# A helical minibinder for an iron-molybdenum cofactor biosynthesis protein

## The starting design

The target is a dinitrogenase iron-molybdenum cofactor biosynthesis protein from the Terrabacteria group, or possibly one domain of it.

Target sequence: MRILLPVNEQDLKTELSPSFGRALFYMVHETETNETTFIENMAATSPGGAGIKAAQSIVDLHADVVITPRCGENAADVLKAANIRLYQSISETALKNIEAFMNNTLAELTQINPGMHGHGG

Starting binder: SLEEELETLLPVYEALQRIIDRIEEEIKSDPNVSEETKADLRYVIAFQEEVFQRIRRARRMLQ

Every structure and binding effect here is inferred by computation, not observed.

The 63-residue binder lays two helices against the target. On the first, Pro11 and Val12 touch target Ala81 and Ala82, while Ile19 and Arg22 meet the region around target Asn74. The second runs from Glu36, near target His117, past target Gly49, Ile52 and Gln56 to a salt bridge between binder Arg54 and target Asp60.

Each variant mutates the template, meaning the best binder so far, and is compared with it.

## Around target Gly49 and Asn74

Would dropping the variant with Arg22 to Glu, Asp40 to Ala and Tyr43 to Phe mean missing a better binder?

Prediction: No, binding declines sharply, and no reliable pose emerges. In the template, Arg22 forms salt bridges with target Glu73 and Asp77, Asp40 hydrogen-bonds to the target's Gly49 backbone, and Tyr43 rests on target Ile52 and Lys53. Placing an acid beside acids could be costly, but no mutation is tested alone.

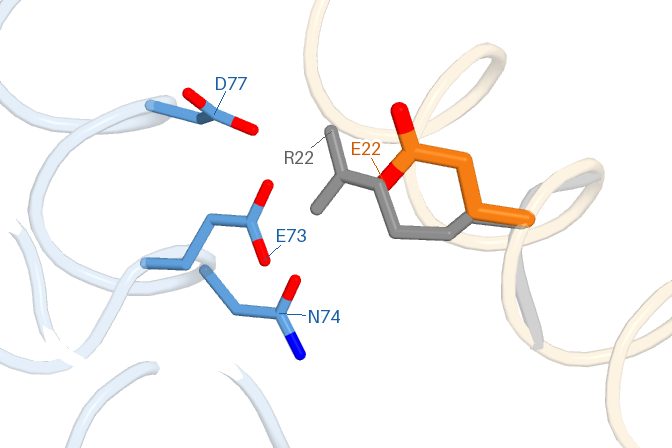
Arg22 to Glu, overlaid on the template's pose near target Glu73, Asn74 and Asp77, with the old side chain gray, the new orange and target residues blue. The close-ups each come from a single predicted structure, whose polar contacts are dashed; the discussion ignores those that don't recur across predictions.

Do Glu36 to Asn, Asp40 to Val and Phe47 to Tyr tighten or loosen the modelled complex?

Prediction: They loosen it greatly, leaving the pose uncertain. Valine cannot make Asp40's side-chain hydrogen bond. Glu36's bond to the target's Gly118 backbone and Phe47's packing against target Ile52 and Gln56 may also suffer.

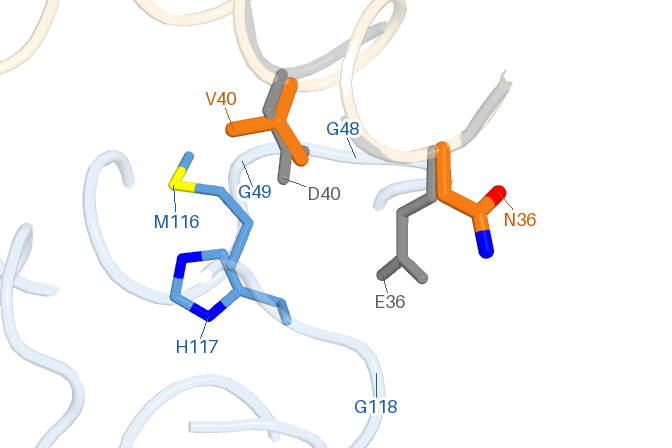
Asp40 to Val and Glu36 to Asn, overlaid on the template's pose near target Gly49, His117 and Gly118.

Should we worry about Asp40 to Glu?

Prediction: No, it should greatly enhance binding. Glutamate keeps the charge and adds a carbon, trading the Gly49 backbone bond for packing on target Gly49 and a hydrogen bond to target Asn74. Binder Thr8 and Phe47 also gain contact with target Ala82 and Val78, respectively, suggesting that the extra reach seats the binder better. This variant becomes the template.

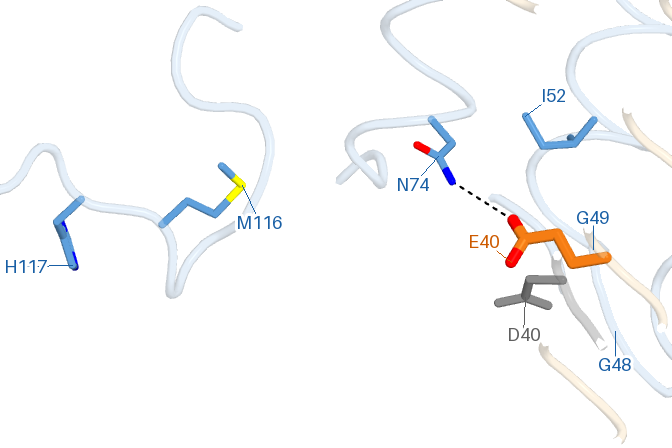
Asp40 to Glu among target Gly49, Ile52 and Asn74.

Does Ile19 to Leu compromise binding relative to the template?

Prediction: Yes, severely. Both isomers lie against target Asn74, so the contacts do not explain the loss. Isoleucine branches closer to the backbone, and that shape may matter.

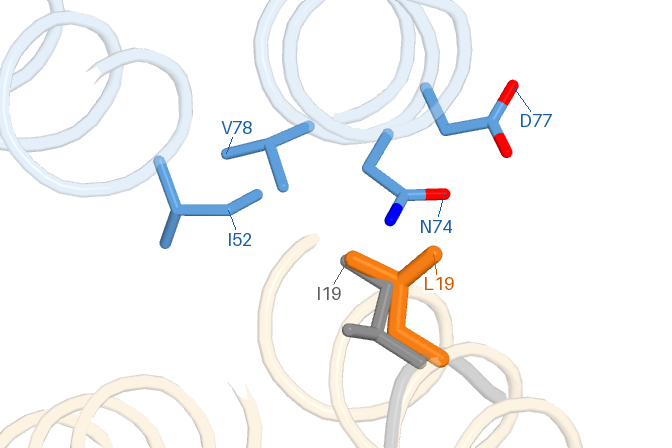
Ile19 to Leu near target Asn74, Asp77 and Val78.

How does the variant with Pro11 to Glu, Glu40 to Lys and Glu50 to Tyr compare?

Prediction: It binds far more weakly, with no dependable pose. It reverses the charge facing target Asn74 and replaces both Pro11, which touches target Ala81, and Glu50, which hydrogen-bonds to target Gln56. Any of these could contribute.

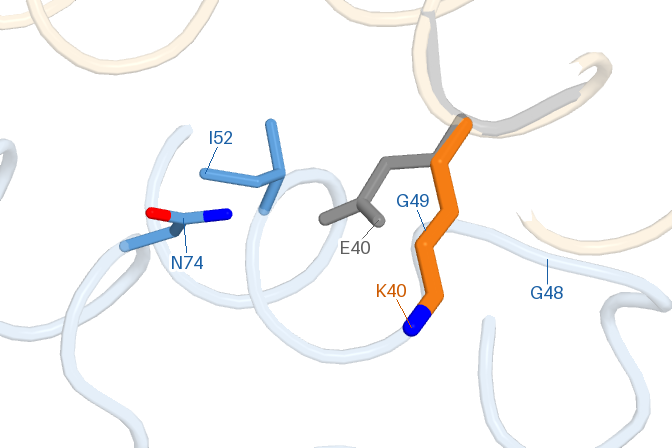
Glu40 to Lys, overlaid on the template's pose near target Gly49 and Asn74.

## Target Pro47 to Lys53 and the helix ending at Ala82

Does Ala39 to Met weaken binding?

Prediction: No, binding looks unaffected. Alanine only grazes target Gly48, while the longer methionine reaches target Pro47, apparently to little benefit. The template keeps alanine.

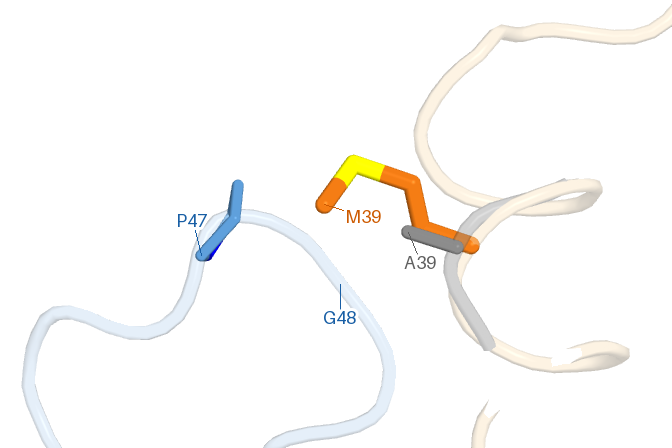
Ala39 to Met beside target Pro47 and Gly48.

Would leaving out Val12 to Ile cost us a better binder?

Prediction: No, it binds about the same. Either side chain covers the small, nonpolar target residues Ala81 and Ala82, though with isoleucine, binder Thr8 loses contact with Ala82. Valine stays.

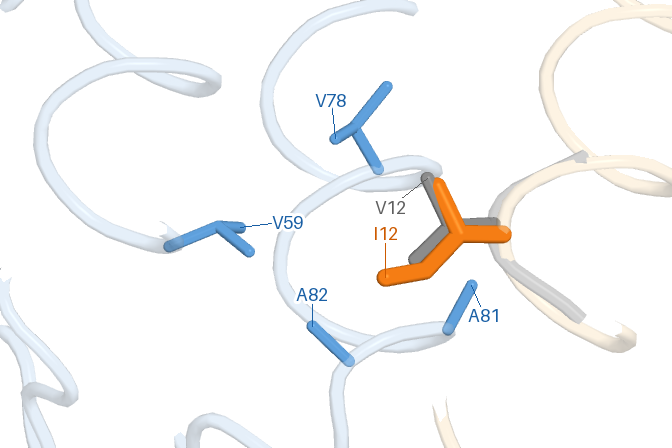
Val12 to Ile near target Val78, Ala81 and Ala82.

Is the modelled complex tighter or looser with Glu35 to Leu, Tyr43 to Ala and Val44 to Ser?

Prediction: It is tighter. Ala43 still touches target Ile52 and Lys53 but lacks tyrosine's hydrogen bond to target Gln56. Ser44 merely brushes Ile52, where valine packs, and position 35 has no lasting contact either way.

Elsewhere, binder Leu16 gains target Val78, Ala39 settles on target Gly48, and Glu36 hydrogen-bonds to the target's Gly49 backbone, although Glu40 stops packing there. Smaller side chains may let the helices sit closer, but credit belongs to the group. All three mutations enter the template.

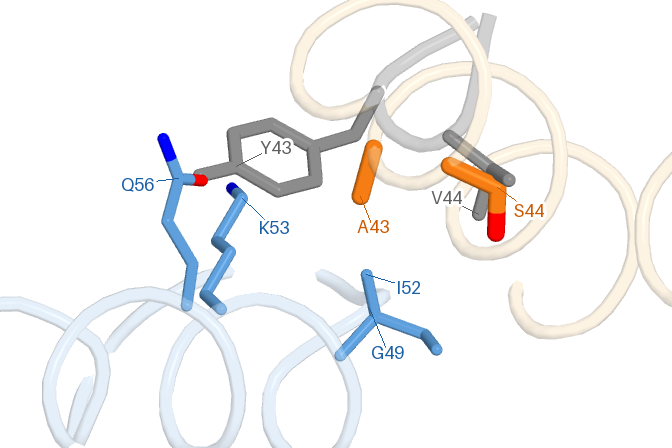
Tyr43 to Ala and Val44 to Ser facing target Ile52, Lys53 and Gln56.

Is Ile19 to Phe cause for concern?

Prediction: Yes, binding worsens drastically. The ring keeps contact with target Asn74 and adds Ile52, but binder Glu36 loses its bond to Gly49. Since leucine also fares badly, this site seems to need isoleucine's shape more than hydrophobic bulk. Isoleucine stays.

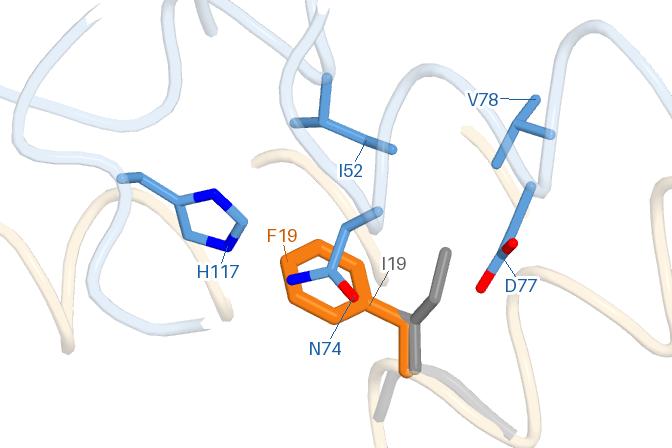
Ile19 to Phe near target Ile52 and Asn74.

## The binder's helices and connecting loop

Does Ala39 to Met compromise binding in the current template?

Prediction: No, it roughly matches the template. Methionine preserves alanine's contact with target Gly48 and adds Pro47. This loop seems to tolerate the length without rewarding it, and alanine stays.

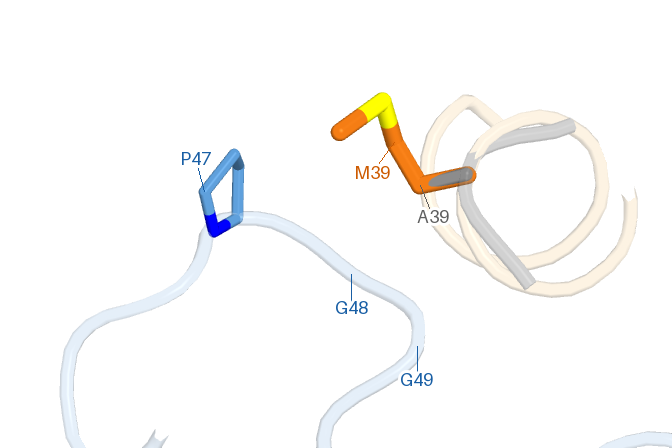
Ala39 to Met beside target Pro47, Gly48 and Gly49.

How does the Asn32 to Gly variant bind?

Prediction: Much as the template does. Glycine allows more backbone flexibility, but this loop position has no steady target contact with either residue. Asparagine stays.

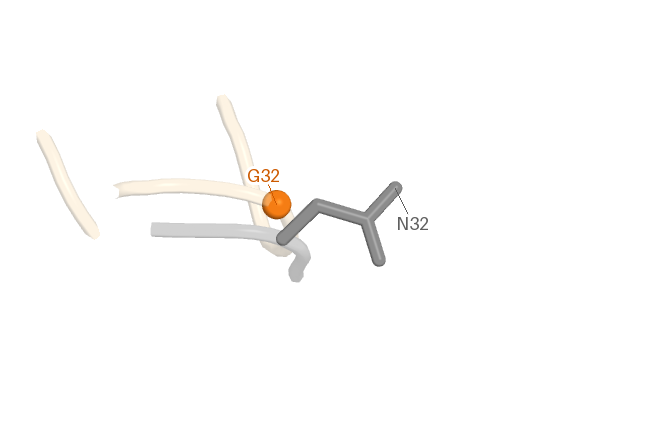
Asn32 to Gly, with no target residue close enough to draw.

Does Val12 to Ile weaken binding in this template?

Prediction: No, it changes little. Isoleucine again covers target Ala81 and Ala82 as valine does, while binder Thr8 loses Ala82. The changes may offset each other, and valine is retained.

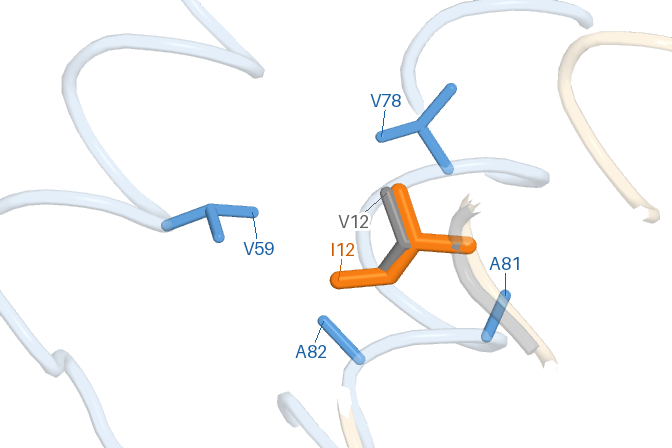
Val12 to Ile facing target Ala81 and Ala82.

Would discarding Glu26 to Arg mean overlooking an improvement?

Prediction: No, binding is about equal. Neither side chain engages the target consistently, which probably explains why reversing the charge matters so little. Glutamate stays.

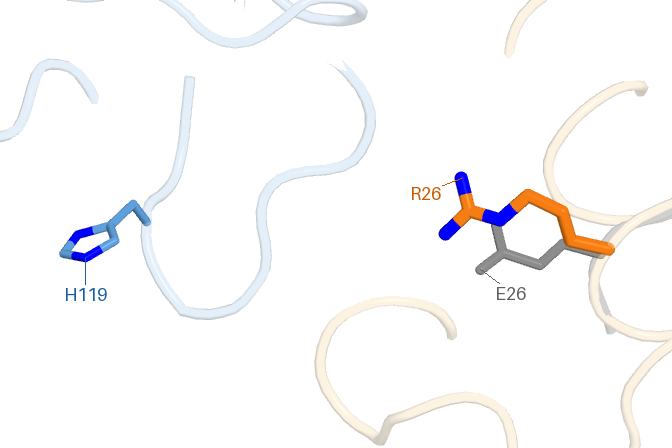
Glu26 to Arg near target His119.

Does Glu50 to Leu tighten or loosen the modelled complex?

Prediction: Neither, to any clear degree. Glutamate hydrogen-bonds to target Gln56 but sits near the like-charged target Asp60. Leucine, which only skims Gln56, removes both bond and repulsion, and these may cancel. The template is unchanged.

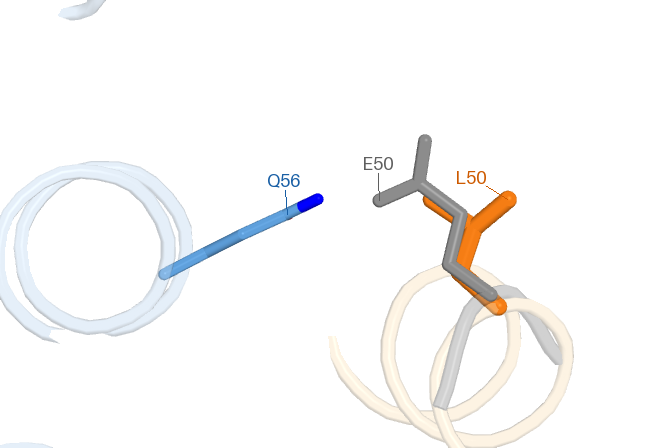
Glu50 to Leu beside target Gln56.

Should Thr8 to Lys worry us?

Prediction: No, it seems to leave binding alone. Threonine's packing on target Ala82 gives way to a glancing contact with Ala81, suggesting that this position contributes little. Threonine stays.

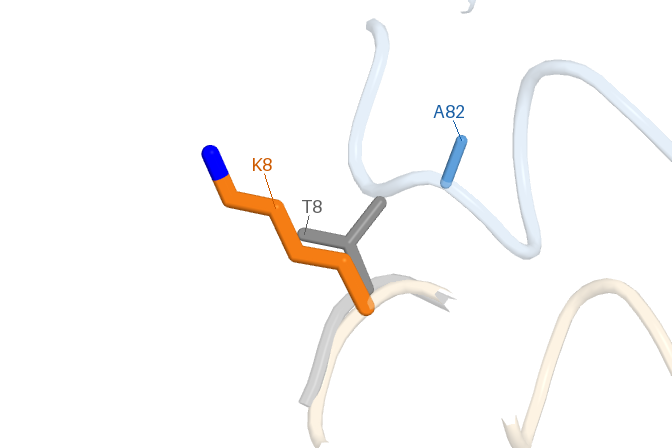
Thr8 to Lys near target Ala82.

## Along the binder's second helix

Do Glu40 to Asp, Ser44 to Glu and Arg54 to Ile compromise binding?

Prediction: Yes, heavily, and no trustworthy pose results. Glu40, which touches target Ile52 and bonds to Asn74, reverts to the shorter acid that did worse earlier. Position 44 puts a charge near hydrophobic Ile52, and isoleucine cannot replace Arg54's salt bridge to target Asp60. Their separate costs are unknown.

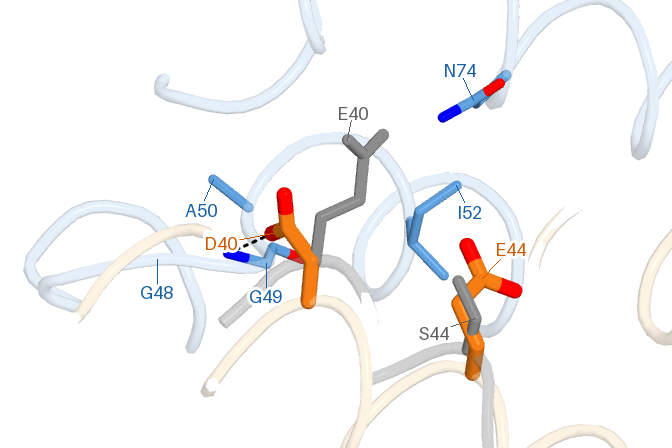
Glu40 to Asp and Ser44 to Glu near target Gly49, Ile52 and Asn74.

How does the variant with Ala39 to Asn, Ser44 to Trp and Phe47 to Met bind?

Prediction: Far more weakly than the template. Trp44 spreads over target Ile52, Asn74 and Val78, while Met47 keeps target Gln56 but swaps Val78 for Ile52. Asn39 loses target Gly48, and the hydrogen bonds from binder Glu36 and Glu40 disappear. The bulky ring may wedge the helix away, though it is not tested alone.

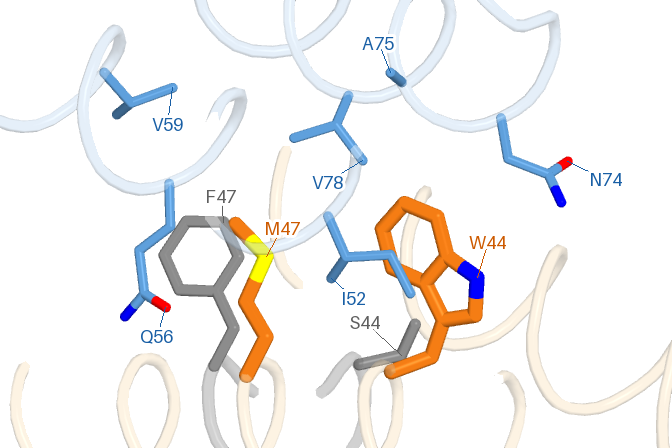
Phe47 to Met and Ser44 to Trp among target Ile52, Gln56, Asn74 and Val78.

Do Pro11 to Leu, Ala39 to Arg and Glu40 to Ser weaken binding?

Prediction: Yes, substantially. Leu11 retains target Ala81, Arg39 adds packing and a backbone hydrogen bond at target Pro47, and binder Glu50 no longer lies near target Asp60. However, the short Ser40 just grazes target Gly49, giving up Ile52 and Asn74. That loss is a plausible cause, though not an isolated one.

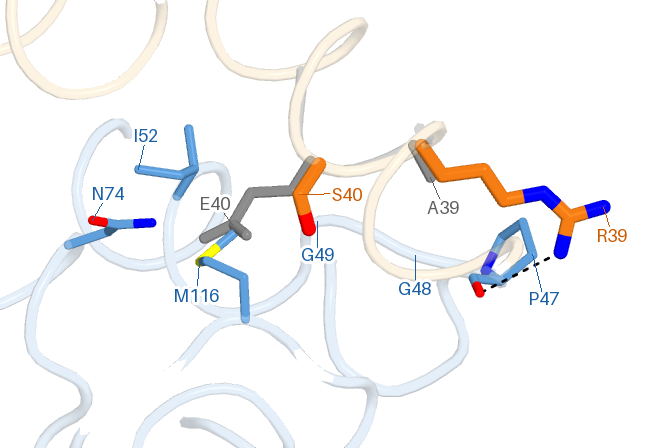
Ala39 to Arg and Glu40 to Ser near target Pro47, Gly49 and Asn74.

Would passing over Glu36 to Asp mean missing a better binder?

Prediction: No, it binds about as well. Glutamate packs against target Gly48 and bonds to the Gly49 backbone, whereas the shorter aspartate only brushes that loop. The bond therefore looks dispensable, and the template is unchanged.

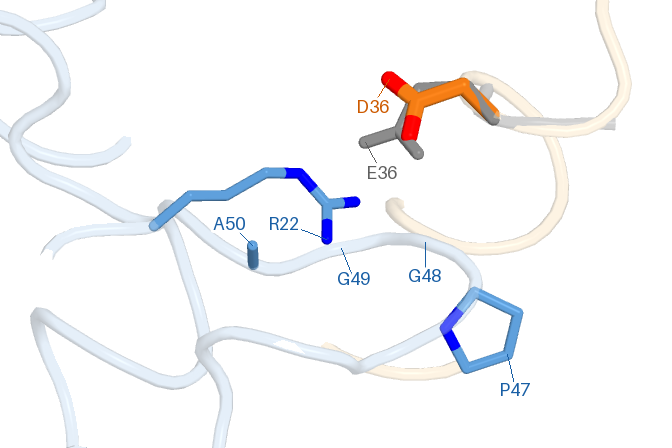
Glu36 to Asp near target Pro47, Gly48 and Gly49.

## The complete interface

The best design carries Glu35 to Leu, Asp40 to Glu, Tyr43 to Ala and Val44 to Ser. It is predicted to bind far better than the start, with a confidently modelled interface.

Final binder: SLEEELETLLPVYEALQRIIDRIEEEIKSDPNVSLETKAELRASIAFQEEVFQRIRRARRMLQ

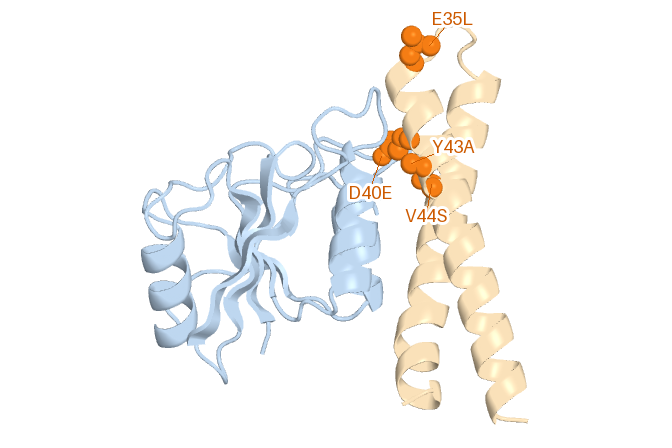
The final complex, with the target pale blue, the binder pale orange and side chains that differ from the start as orange spheres.

The predictions favor a binder built around target Asn74 and Ile52. The clearest preferences are glutamate at binder position 40, long enough to reach Asn74, and isoleucine at 19. Small residues at 43 and 44 are favored as a group with Leu35.

Binder Pro11, Val12, Leu16 and Phe47 supply nonpolar cover for target Val78, Ala81 and Ala82, while binder Arg22 and Arg54 pair with target Asp77 and Asp60. Of these, only Val12 is varied alone, and isoleucine serves about equally. Binder positions 8, 26, 32, 36, 39 and 50 tolerate the single mutations tried.

The predictions argue against shortening Glu40 or putting leucine or phenylalanine at 19. More tentatively, they discourage charge reversal at 22 or 40 and a bulky or charged side chain at 44.